# Recognition of bacterial polyribonucleotide nucleotidyltransferase by a helical minibinder

The target sequence, from bacterial polyribonucleotide nucleotidyltransferase: MRTFETDFGGKKLKVEIDRMAELANGAALVRLGQTAVLATAVISKKMREGIDFFPLVVDYEERFYAAGRIKGSRFMKREGRASDEAILTSRLIDRGIRPRFDQRSRNEVQIVATALSFDNENDPDIAALIATSIALSISNIPFEGPISSVRIARLNGKLAFNPTYEERNASDFEILISGTEERINMIERRRS

The starting minibinder, 64 residues long: MSPVERAEKGGPDYFILKLVKENLSEKEFKKFKKEAEGLTPEEFYNKMVEVMLKKQAEMLKSFQ

Structure prediction before any mutation:
Amino acid sequence: MRTFETDFGGKKLKVEIDRMAELANGAALVRLGQTAVLATAVISKKMREGIDFFPLVVDYEERFYAAGRIKGSRFMKREGRASDEAILTSRLIDRGIRPRFDQRSRNEVQIVATALSFDNENDPDIAALIATSIALSISNIPFEGPISSVRIARLNGKLAFNPTYEERNASDFEILISGTEERINMIERRRS
Amino acid sequence: MSPVERAEKGGPDYFILKLVKENLSEKEFKKFKKEAEGLTPEEFYNKMVEVMLKKQAEMLKSFQ
């Protein structure tokens, strides 16, 4: 297992890889604070026939609970809402990575990102994007990476980079940018 | 045959090597090729992974 650490927006980003993928796969476990996401990437050896698009499937799921918050009706209601939020996160990952593939490819690529823990401060979507980039970049899946991502929020008239959950809630708008140093792949805008 | 030449012909390391080459200068890649001589397949893969993780970290810093 290989472990890597770097600074990300004043926080420590930890990355673990240790899997030799048997089917040209890649996997990366990323920790941002105590929020952890595992990403796996798999490519099909067979081409899909009869389609005119690049078959990319991105699944995102959350298998975590906040410390001390496993019980209560709020958790049950949150799981229903988390399903919607999980779909939004899978779309963010898809939009962030899709431009970096050959659109003529017909070998299916499947990404599964699983949020394993959440620290109530760092949302898993950034960690999921980074873990996906690493999983792809260390695999033999054709992918023009790596990619990176940053969230920017406006708080009290000033820009905050990679804001905390509390800073995001207090902001008047935020954007999420993903891409490379040379190209922006995606911009997602939200107003609070 | 060197590990780099083997990977350039295809197989499990073709695309990761392509990414490594795209993320290193010509001078850096020439050094990478020299350092890769005599590596086992596992050691060669680990060396490529180190390059990619370093590039990922550099991109994260540039996005700050």

The site comprised a target helix bearing Ile130 to Ile138, the following loop from Ser139 to Ile147, and neighbouring strands. The binder's fourth helix lay across these elements, while its second helix and the loop before it met the region around target Asn140. All structures and binding outcomes described here were predicted by computation, and none came from an assay. Each candidate carried one edit and was compared with the working design, the highest-ranking sequence up to that point.

## The fourth helix and the approach to target Asn140

The first candidate had histidine in place of binder Phe63, whose ring rested against target Ser148, Ser149, Val150, Gly179 and Thr180. It ranked lower than the starting design and was set aside. No reliable binding pose emerged, but the smaller, more polar ring was probably a poorer cover for this strand surface.

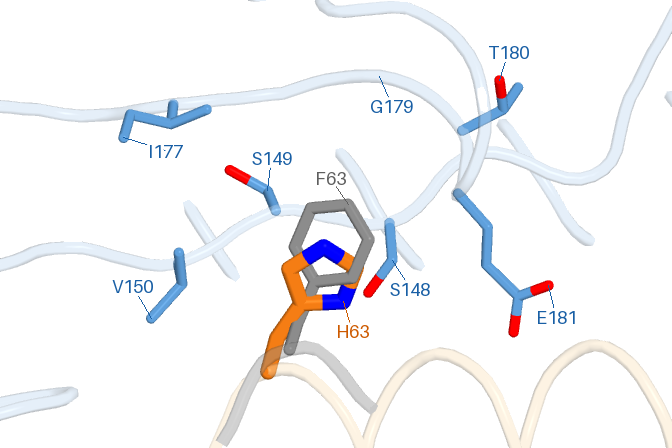
Histidine (orange) in place of binder Phe63 (gray), overlaid on the earlier pose, with target residues including Ser148, Val150 and Thr180 in blue. Throughout, dashed lines are the polar contacts of just the one model drawn; the description keeps to bonds found in a majority of the models.

Phenylalanine in place of binder Asp13 altered a loop residue that only grazed target Asn140. The predicted effect was strongly positive, and this candidate became the working design. The ring made equally little contact, and binder Asn46 no longer lay against target Arg2, so the contacts did not explain the gain. An effect on the binder's own loop was one possibility.

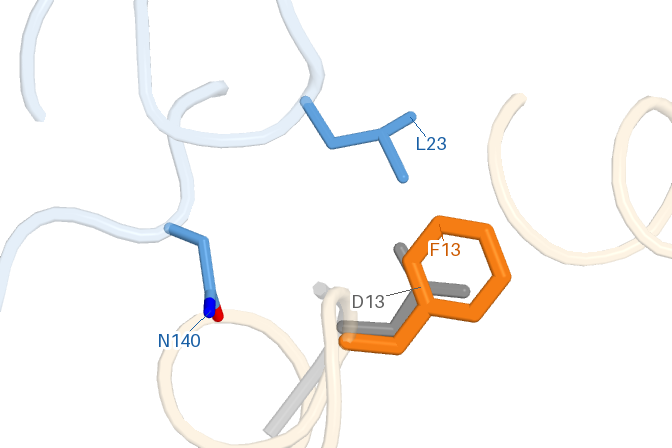
Phenylalanine in place of binder Asp13, with target Leu23 and Asn140.

Glycine in place of binder Met52 removed a side chain that touched target Ser137 and Pro146. The edit was computed to be highly unfavorable and was dropped. The binder could not be placed with confidence; glycine probably both emptied a packing site and loosened the fourth helix.

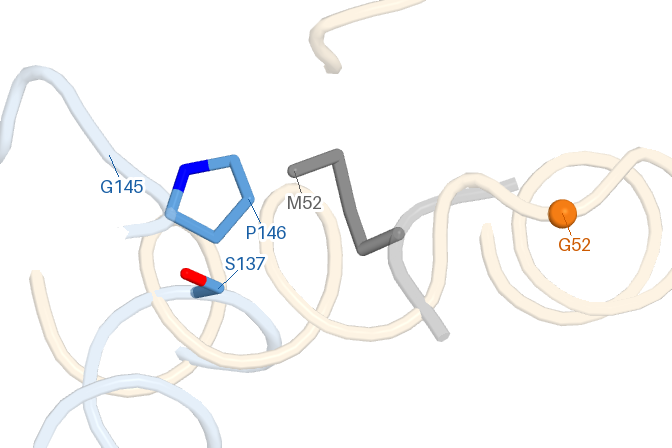
Glycine in place of binder Met52, overlaid on the earlier pose beside target Ser137 and Pro146.

Next came serine in place of binder Tyr14, which hydrogen-bonded to target Asn140 through its backbone. This candidate ranked far lower and was discarded, its pose uncertain. Since serine offers the same backbone groups, the ring may have mattered for supporting the start of the second helix.

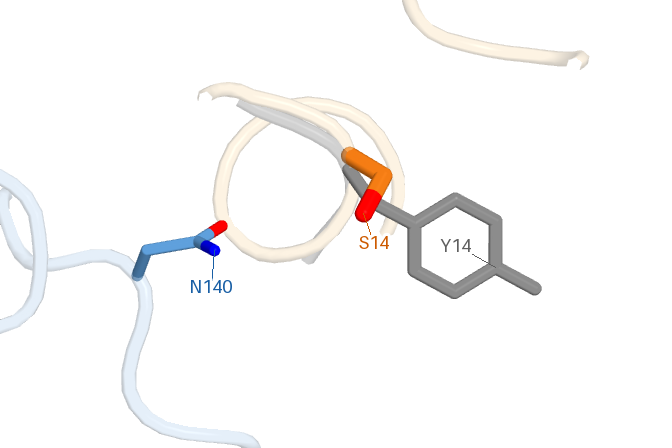
Serine in place of binder Tyr14, overlaid on the earlier pose beside target Asn140.

Tyrosine in place of binder Phe13 added a hydroxyl to the ring that brushed target Asn140. The edit was predicted to be severely deleterious, so phenylalanine stayed. There was no dependable pose to interpret, although the poorer showing of both aspartate and tyrosine suggested that this position preferred a wholly nonpolar side chain.

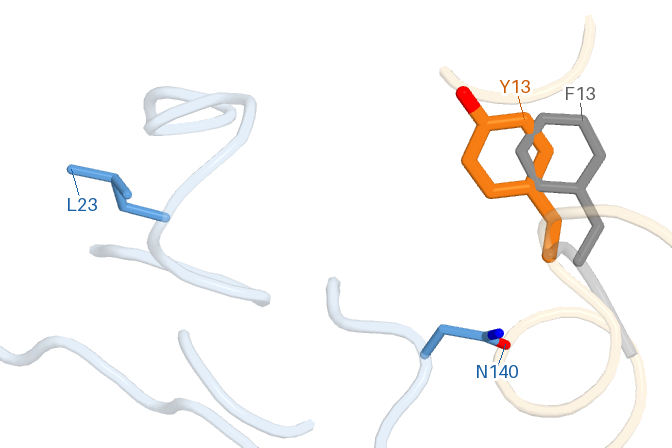
Tyrosine in place of binder Phe13, with target Leu23 and Asn140.

Binder Gln56 hydrogen-bonded to target Ser133 and the backbone of Ile147 while lying against Ile134 and Pro146. With tyrosine in its place, the candidate ranked far lower and was not retained. Its binding geometry remained unresolved, but a rigid aromatic side chain was unlikely to reproduce the bonds of a flexible amide.

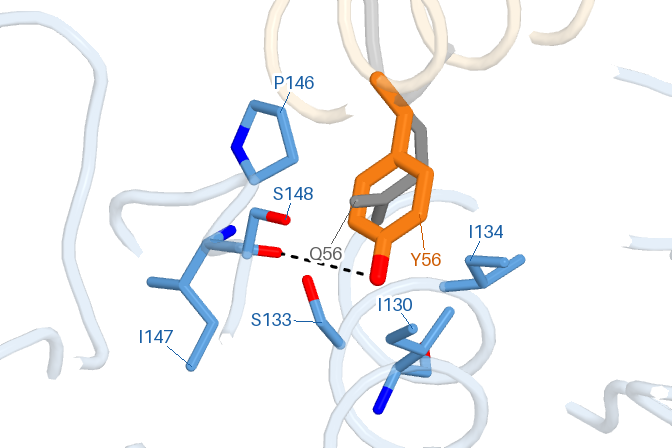
Tyrosine in place of binder Gln56, with target Ser133, Ile134, Pro146 and Ile147.

Isoleucine in place of binder Pro12 changed another residue whose backbone bonded to target Asn140. The predicted effect was strongly negative, and proline was kept. No convincing pose was found. Isoleucine, which branches close to the backbone, may have disfavored the loop shape needed beside the target asparagine.

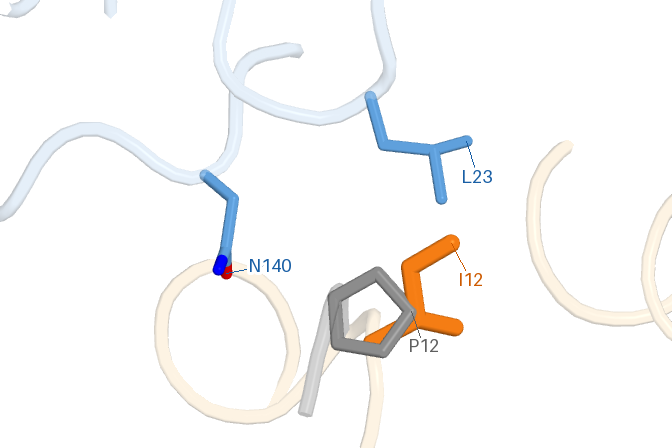
Isoleucine in place of binder Pro12, overlaid on the earlier pose beside target Leu23 and Asn140.

## The charged margins and the surface around target Pro146

Arginine in place of binder Glu22 reversed the charge at a second-helix position that had no consistent contact with the target. The edit was predicted to be beneficial and joined Phe13 in the working design. The arginine lay against target Glu144 and formed a salt bridge with it, plausibly turning repulsion between two acids into attraction.

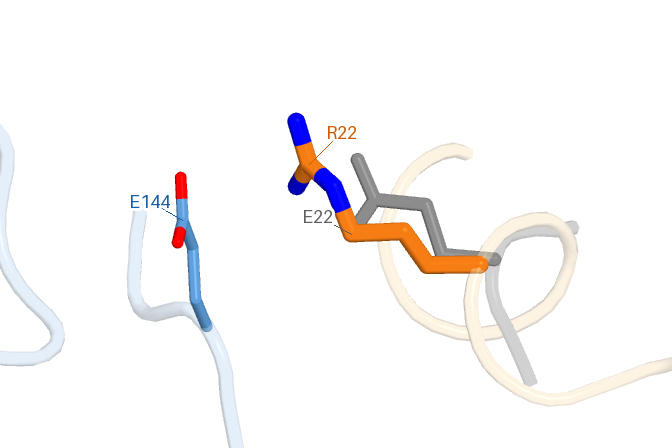
Arginine in place of binder Glu22, with target Glu144.

Binder Met59 stretched across target Pro146, Ile147, Thr180 and Glu181. Glycine in its place was computed to be highly unfavorable and went no further. The complex could not be modelled reliably. As at binder position 52, lost packing and a less stable helix were the likely costs.

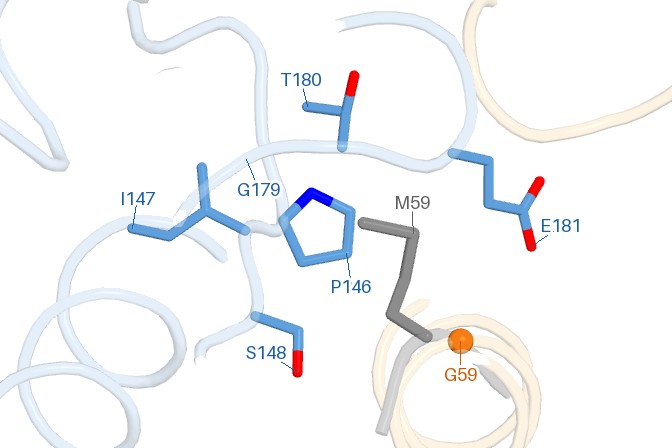
Glycine in place of binder Met59, overlaid on the earlier pose beside target Pro146, Ile147, Thr180 and Glu181.

Aspartate in place of binder Glu50 shortened an acidic side chain with no lasting partner on the target. The edit was predicted to be neutral and was not adopted. Asp50 formed a salt bridge with target Arg2, and binder Ser62 reached target Glu181, while binder Phe63 lost touch with target Ser178. These shifts may have cancelled, or the ion pair may have barely repaid the cost of shedding water.

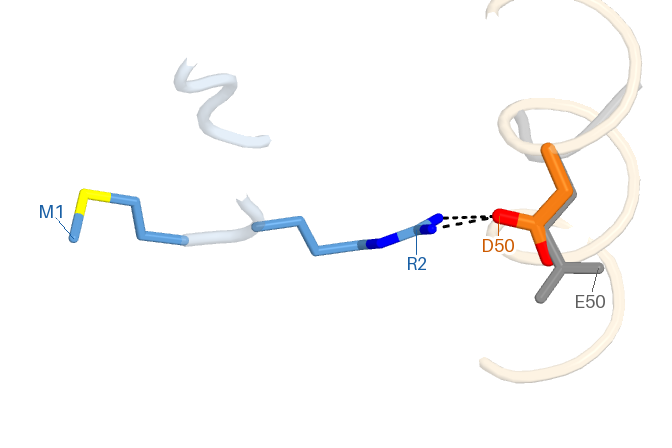
Aspartate in place of binder Glu50, with target Met1 and Arg2.

Phenylalanine in place of binder Gln56 put a nonpolar ring where the amide had linked target Ser133 and the Ile147 backbone. The candidate ranked far lower, and glutamine remained. The ring touched target Ile130, Ser133, Ile134 and Pro146 but made neither hydrogen bond. Although binder Met59 gained contact with target Ser148, binder Met52 parted from target Ser137, and binder Lys55 lost both target Pro146 and its salt bridge to Glu181. Together with the tyrosine result, this suggested that aromatic bulk could not substitute for a well-placed amide.

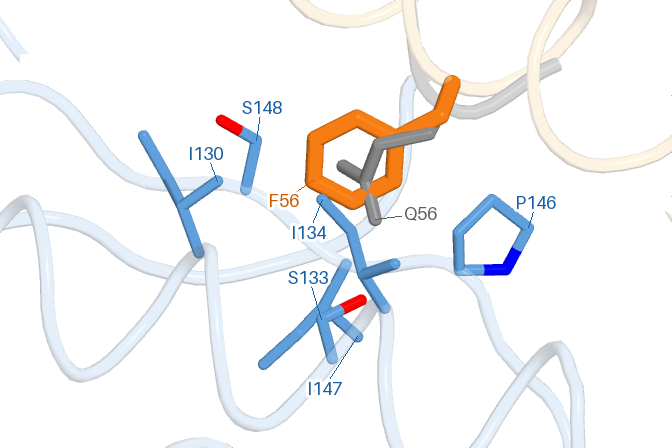
Phenylalanine in place of binder Gln56, with target Ile130, Ser133, Ile134 and Pro146.

## Target Ile138 and the amino-terminal strand

Valine in place of binder Ile16 trimmed one carbon from a residue that leaned on target Ile138 and bonded through its backbone to Asn140. The predicted effect was negative, and the edit was left out. The backbone bond survived, but the contact with target Ile138 disappeared. Valine was apparently too short, and a new contact between binder Val49 and target Ile17 did not compensate.

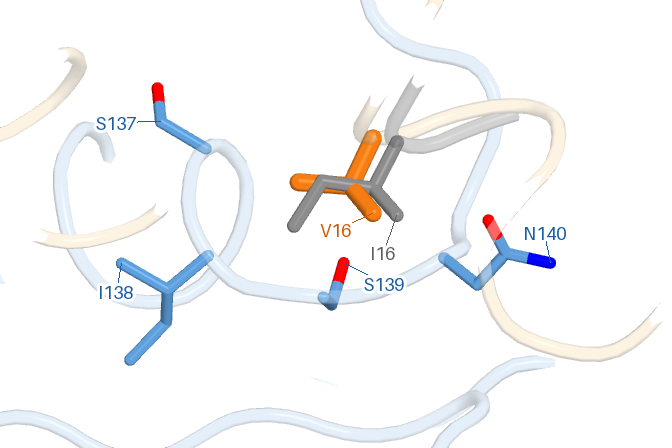
Valine in place of binder Ile16, with target Ile138 and Asn140.

Binder Ala57 faced Phe4 and Thr6 on the target's first strand. Lysine in its place was predicted to be severely deleterious, so alanine was retained. Without a trustworthy pose the cause was uncertain, though a long, charged side chain probably fitted poorly where a methyl group had sufficed.

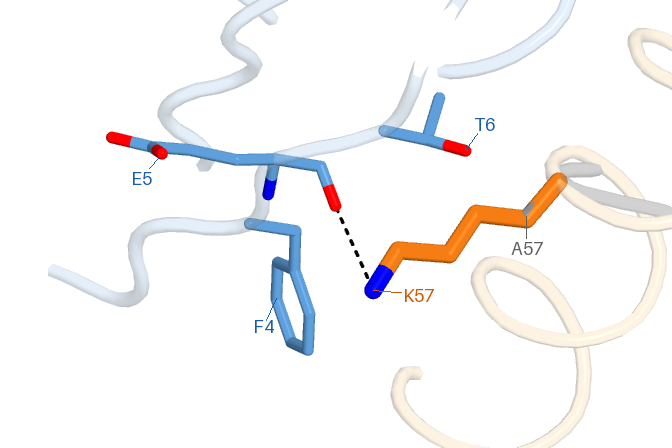
Lysine in place of binder Ala57, with target Phe4, Glu5 and Thr6.

Tyrosine in place of binder Ile16 brought a larger side chain to the position beside target Ile138 and Asn140. This candidate ranked far lower and was abandoned. It had no well-defined pose. Read alongside valine, it implied a narrow tolerance for size and shape, with isoleucine reaching the target without crowding it.

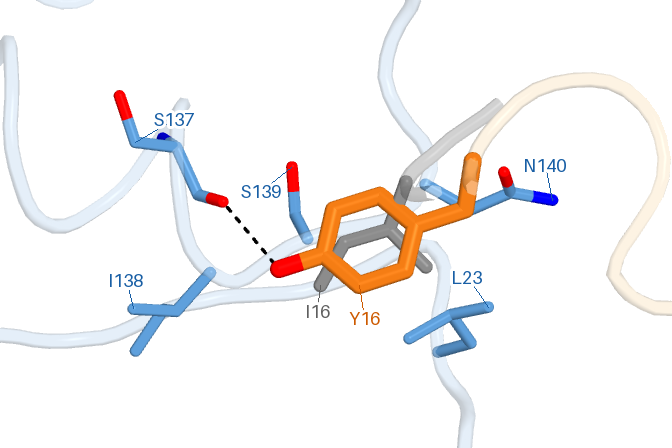
Tyrosine in place of binder Ile16, with target Leu23, Ile138 and Asn140.

The binder's last residue, Gln64, touched target Phe8 and hydrogen-bonded to the backbone of Gly9. Tyrosine in its place was computed to be highly unfavorable and was not carried forward. The ring spread over target Phe8, Gly9, Val150, Phe161 and Asn162 and bonded to Asn162. However, the Gly9 bond was gone, and binder Phe63 withdrew from target Ser178 and Thr180. The broader footprint seemed to come at the expense of more valuable interactions.

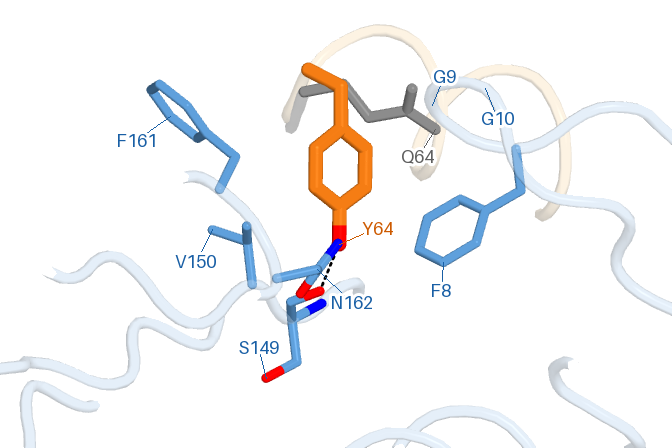
Tyrosine in place of binder Gln64, with target Phe8, Gly9, Val150, Phe161 and Asn162.

## The end of the target helix and its surroundings

Lysine in place of binder Leu19 introduced a charge where leucine had rested on target Ser137, Glu144 and Gly145. The candidate ranked higher and became the working design. The lysine hydrogen-bonded to the backbone of target Leu136, Ser139 and Ile141 and lay along Ser137 and Phe143. Elsewhere, binder Met59 and Ser62 gained contacts with target Ser148 and Glu181, respectively, while binder Met52 left target Pro146. Carbonyls at the carboxyl end of a helix often lack partners, and their coordination by the ammonium group probably accounted for the gain.

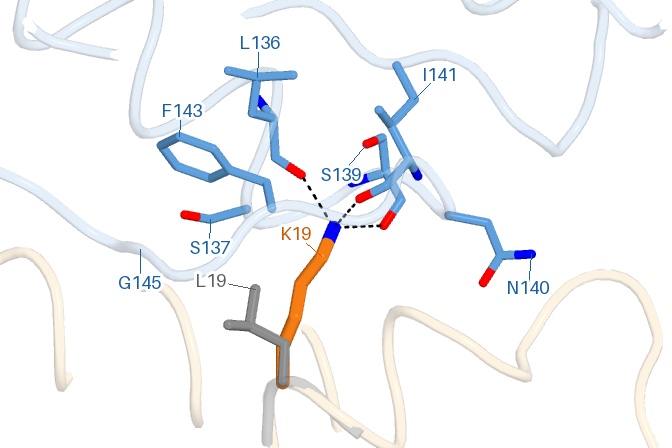
Lysine in place of binder Leu19, with target Leu136, Ser137, Ser139, Ile141 and Phe143.

Binder Pro12 by then touched target Leu23 as well as bonding to Asn140. Glutamate in its place was predicted to be neutral, and the working design kept proline. Both interactions persisted. The proline ring therefore appeared dispensable in this background, and the earlier isoleucine result may have reflected that side chain's shape or hydrophobicity.

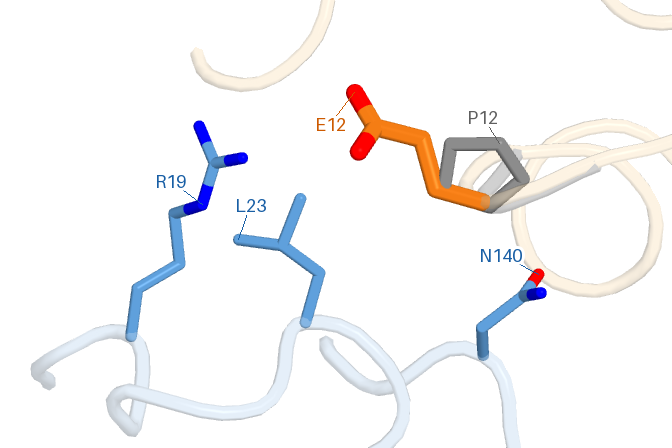
Glutamate in place of binder Pro12, with target Arg19, Leu23 and Asn140.

Asparagine in place of binder Tyr45 replaced a residue that lay against target Arg19 and bonded to the backbone of Ile138. The candidate ranked about level with the working design, which stayed unchanged. Asn45 lacked that bond but touched and hydrogen-bonded to target Arg19. Binder Leu53 gained contact with target Ile138, and binder Pro12 lost target Leu23, in what looked like an even exchange.

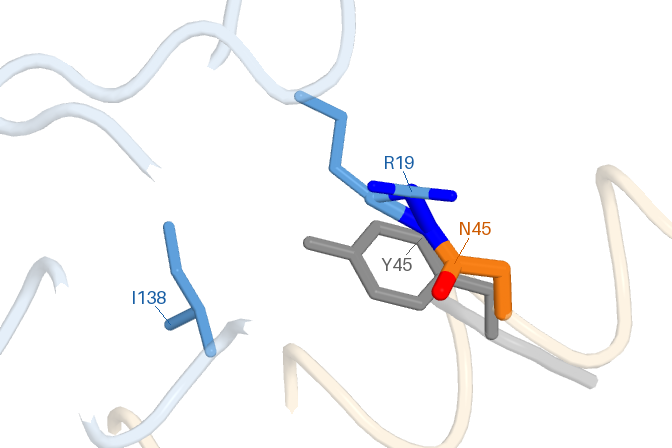
Asparagine in place of binder Tyr45, with target Arg19 and Ile138.

## The interface as a whole

The best design overall combined Phe13, Lys19 and Arg22. It ranked far higher than the start, and its interface was predicted with confidence.

Its sequence was: MSPVERAEKGGPFYFILKKVKRNLSEKEFKKFKKEAEGLTPEEFYNKMVEVMLKKQAEMLKSFQ

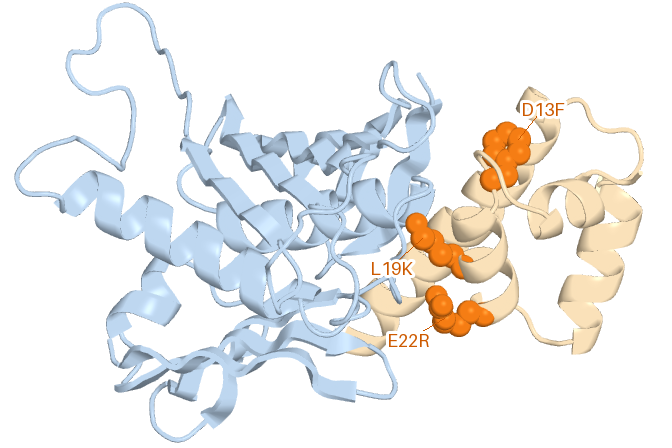
The final complex, with the target in pale blue, the binder in pale orange and the side chains that differed from the start as orange spheres.

Along the binder's fourth helix, the predictions favored substantial nonpolar side chains at Met52, Met59 and Phe63, a small one at Ala57, and amides at Gln56 and Gln64 that could bond to the target backbone. On the second helix, they favored isoleucine at position 16 against target Ile138, lysine at 19 among the target's backbone carbonyls, and arginine at 22 near target Glu144, although the final model showed packing there without the salt bridge. Target Asn140 was held by the binder's backbone, perhaps with indirect support from binder Phe13 and Tyr14.

Binder positions 45 and 50 tolerated the polar replacements tried, and position 12 accepted glutamate but not isoleucine. The predictions weighed against glycine for the interface methionines, aromatic rings for the bonding glutamines, more polar residues at 13, 14 or 63, lysine at 57, and a change of size at 16. Predicted binding depended more on matching each side chain's shape and polarity to its surroundings than on simply touching more of the target.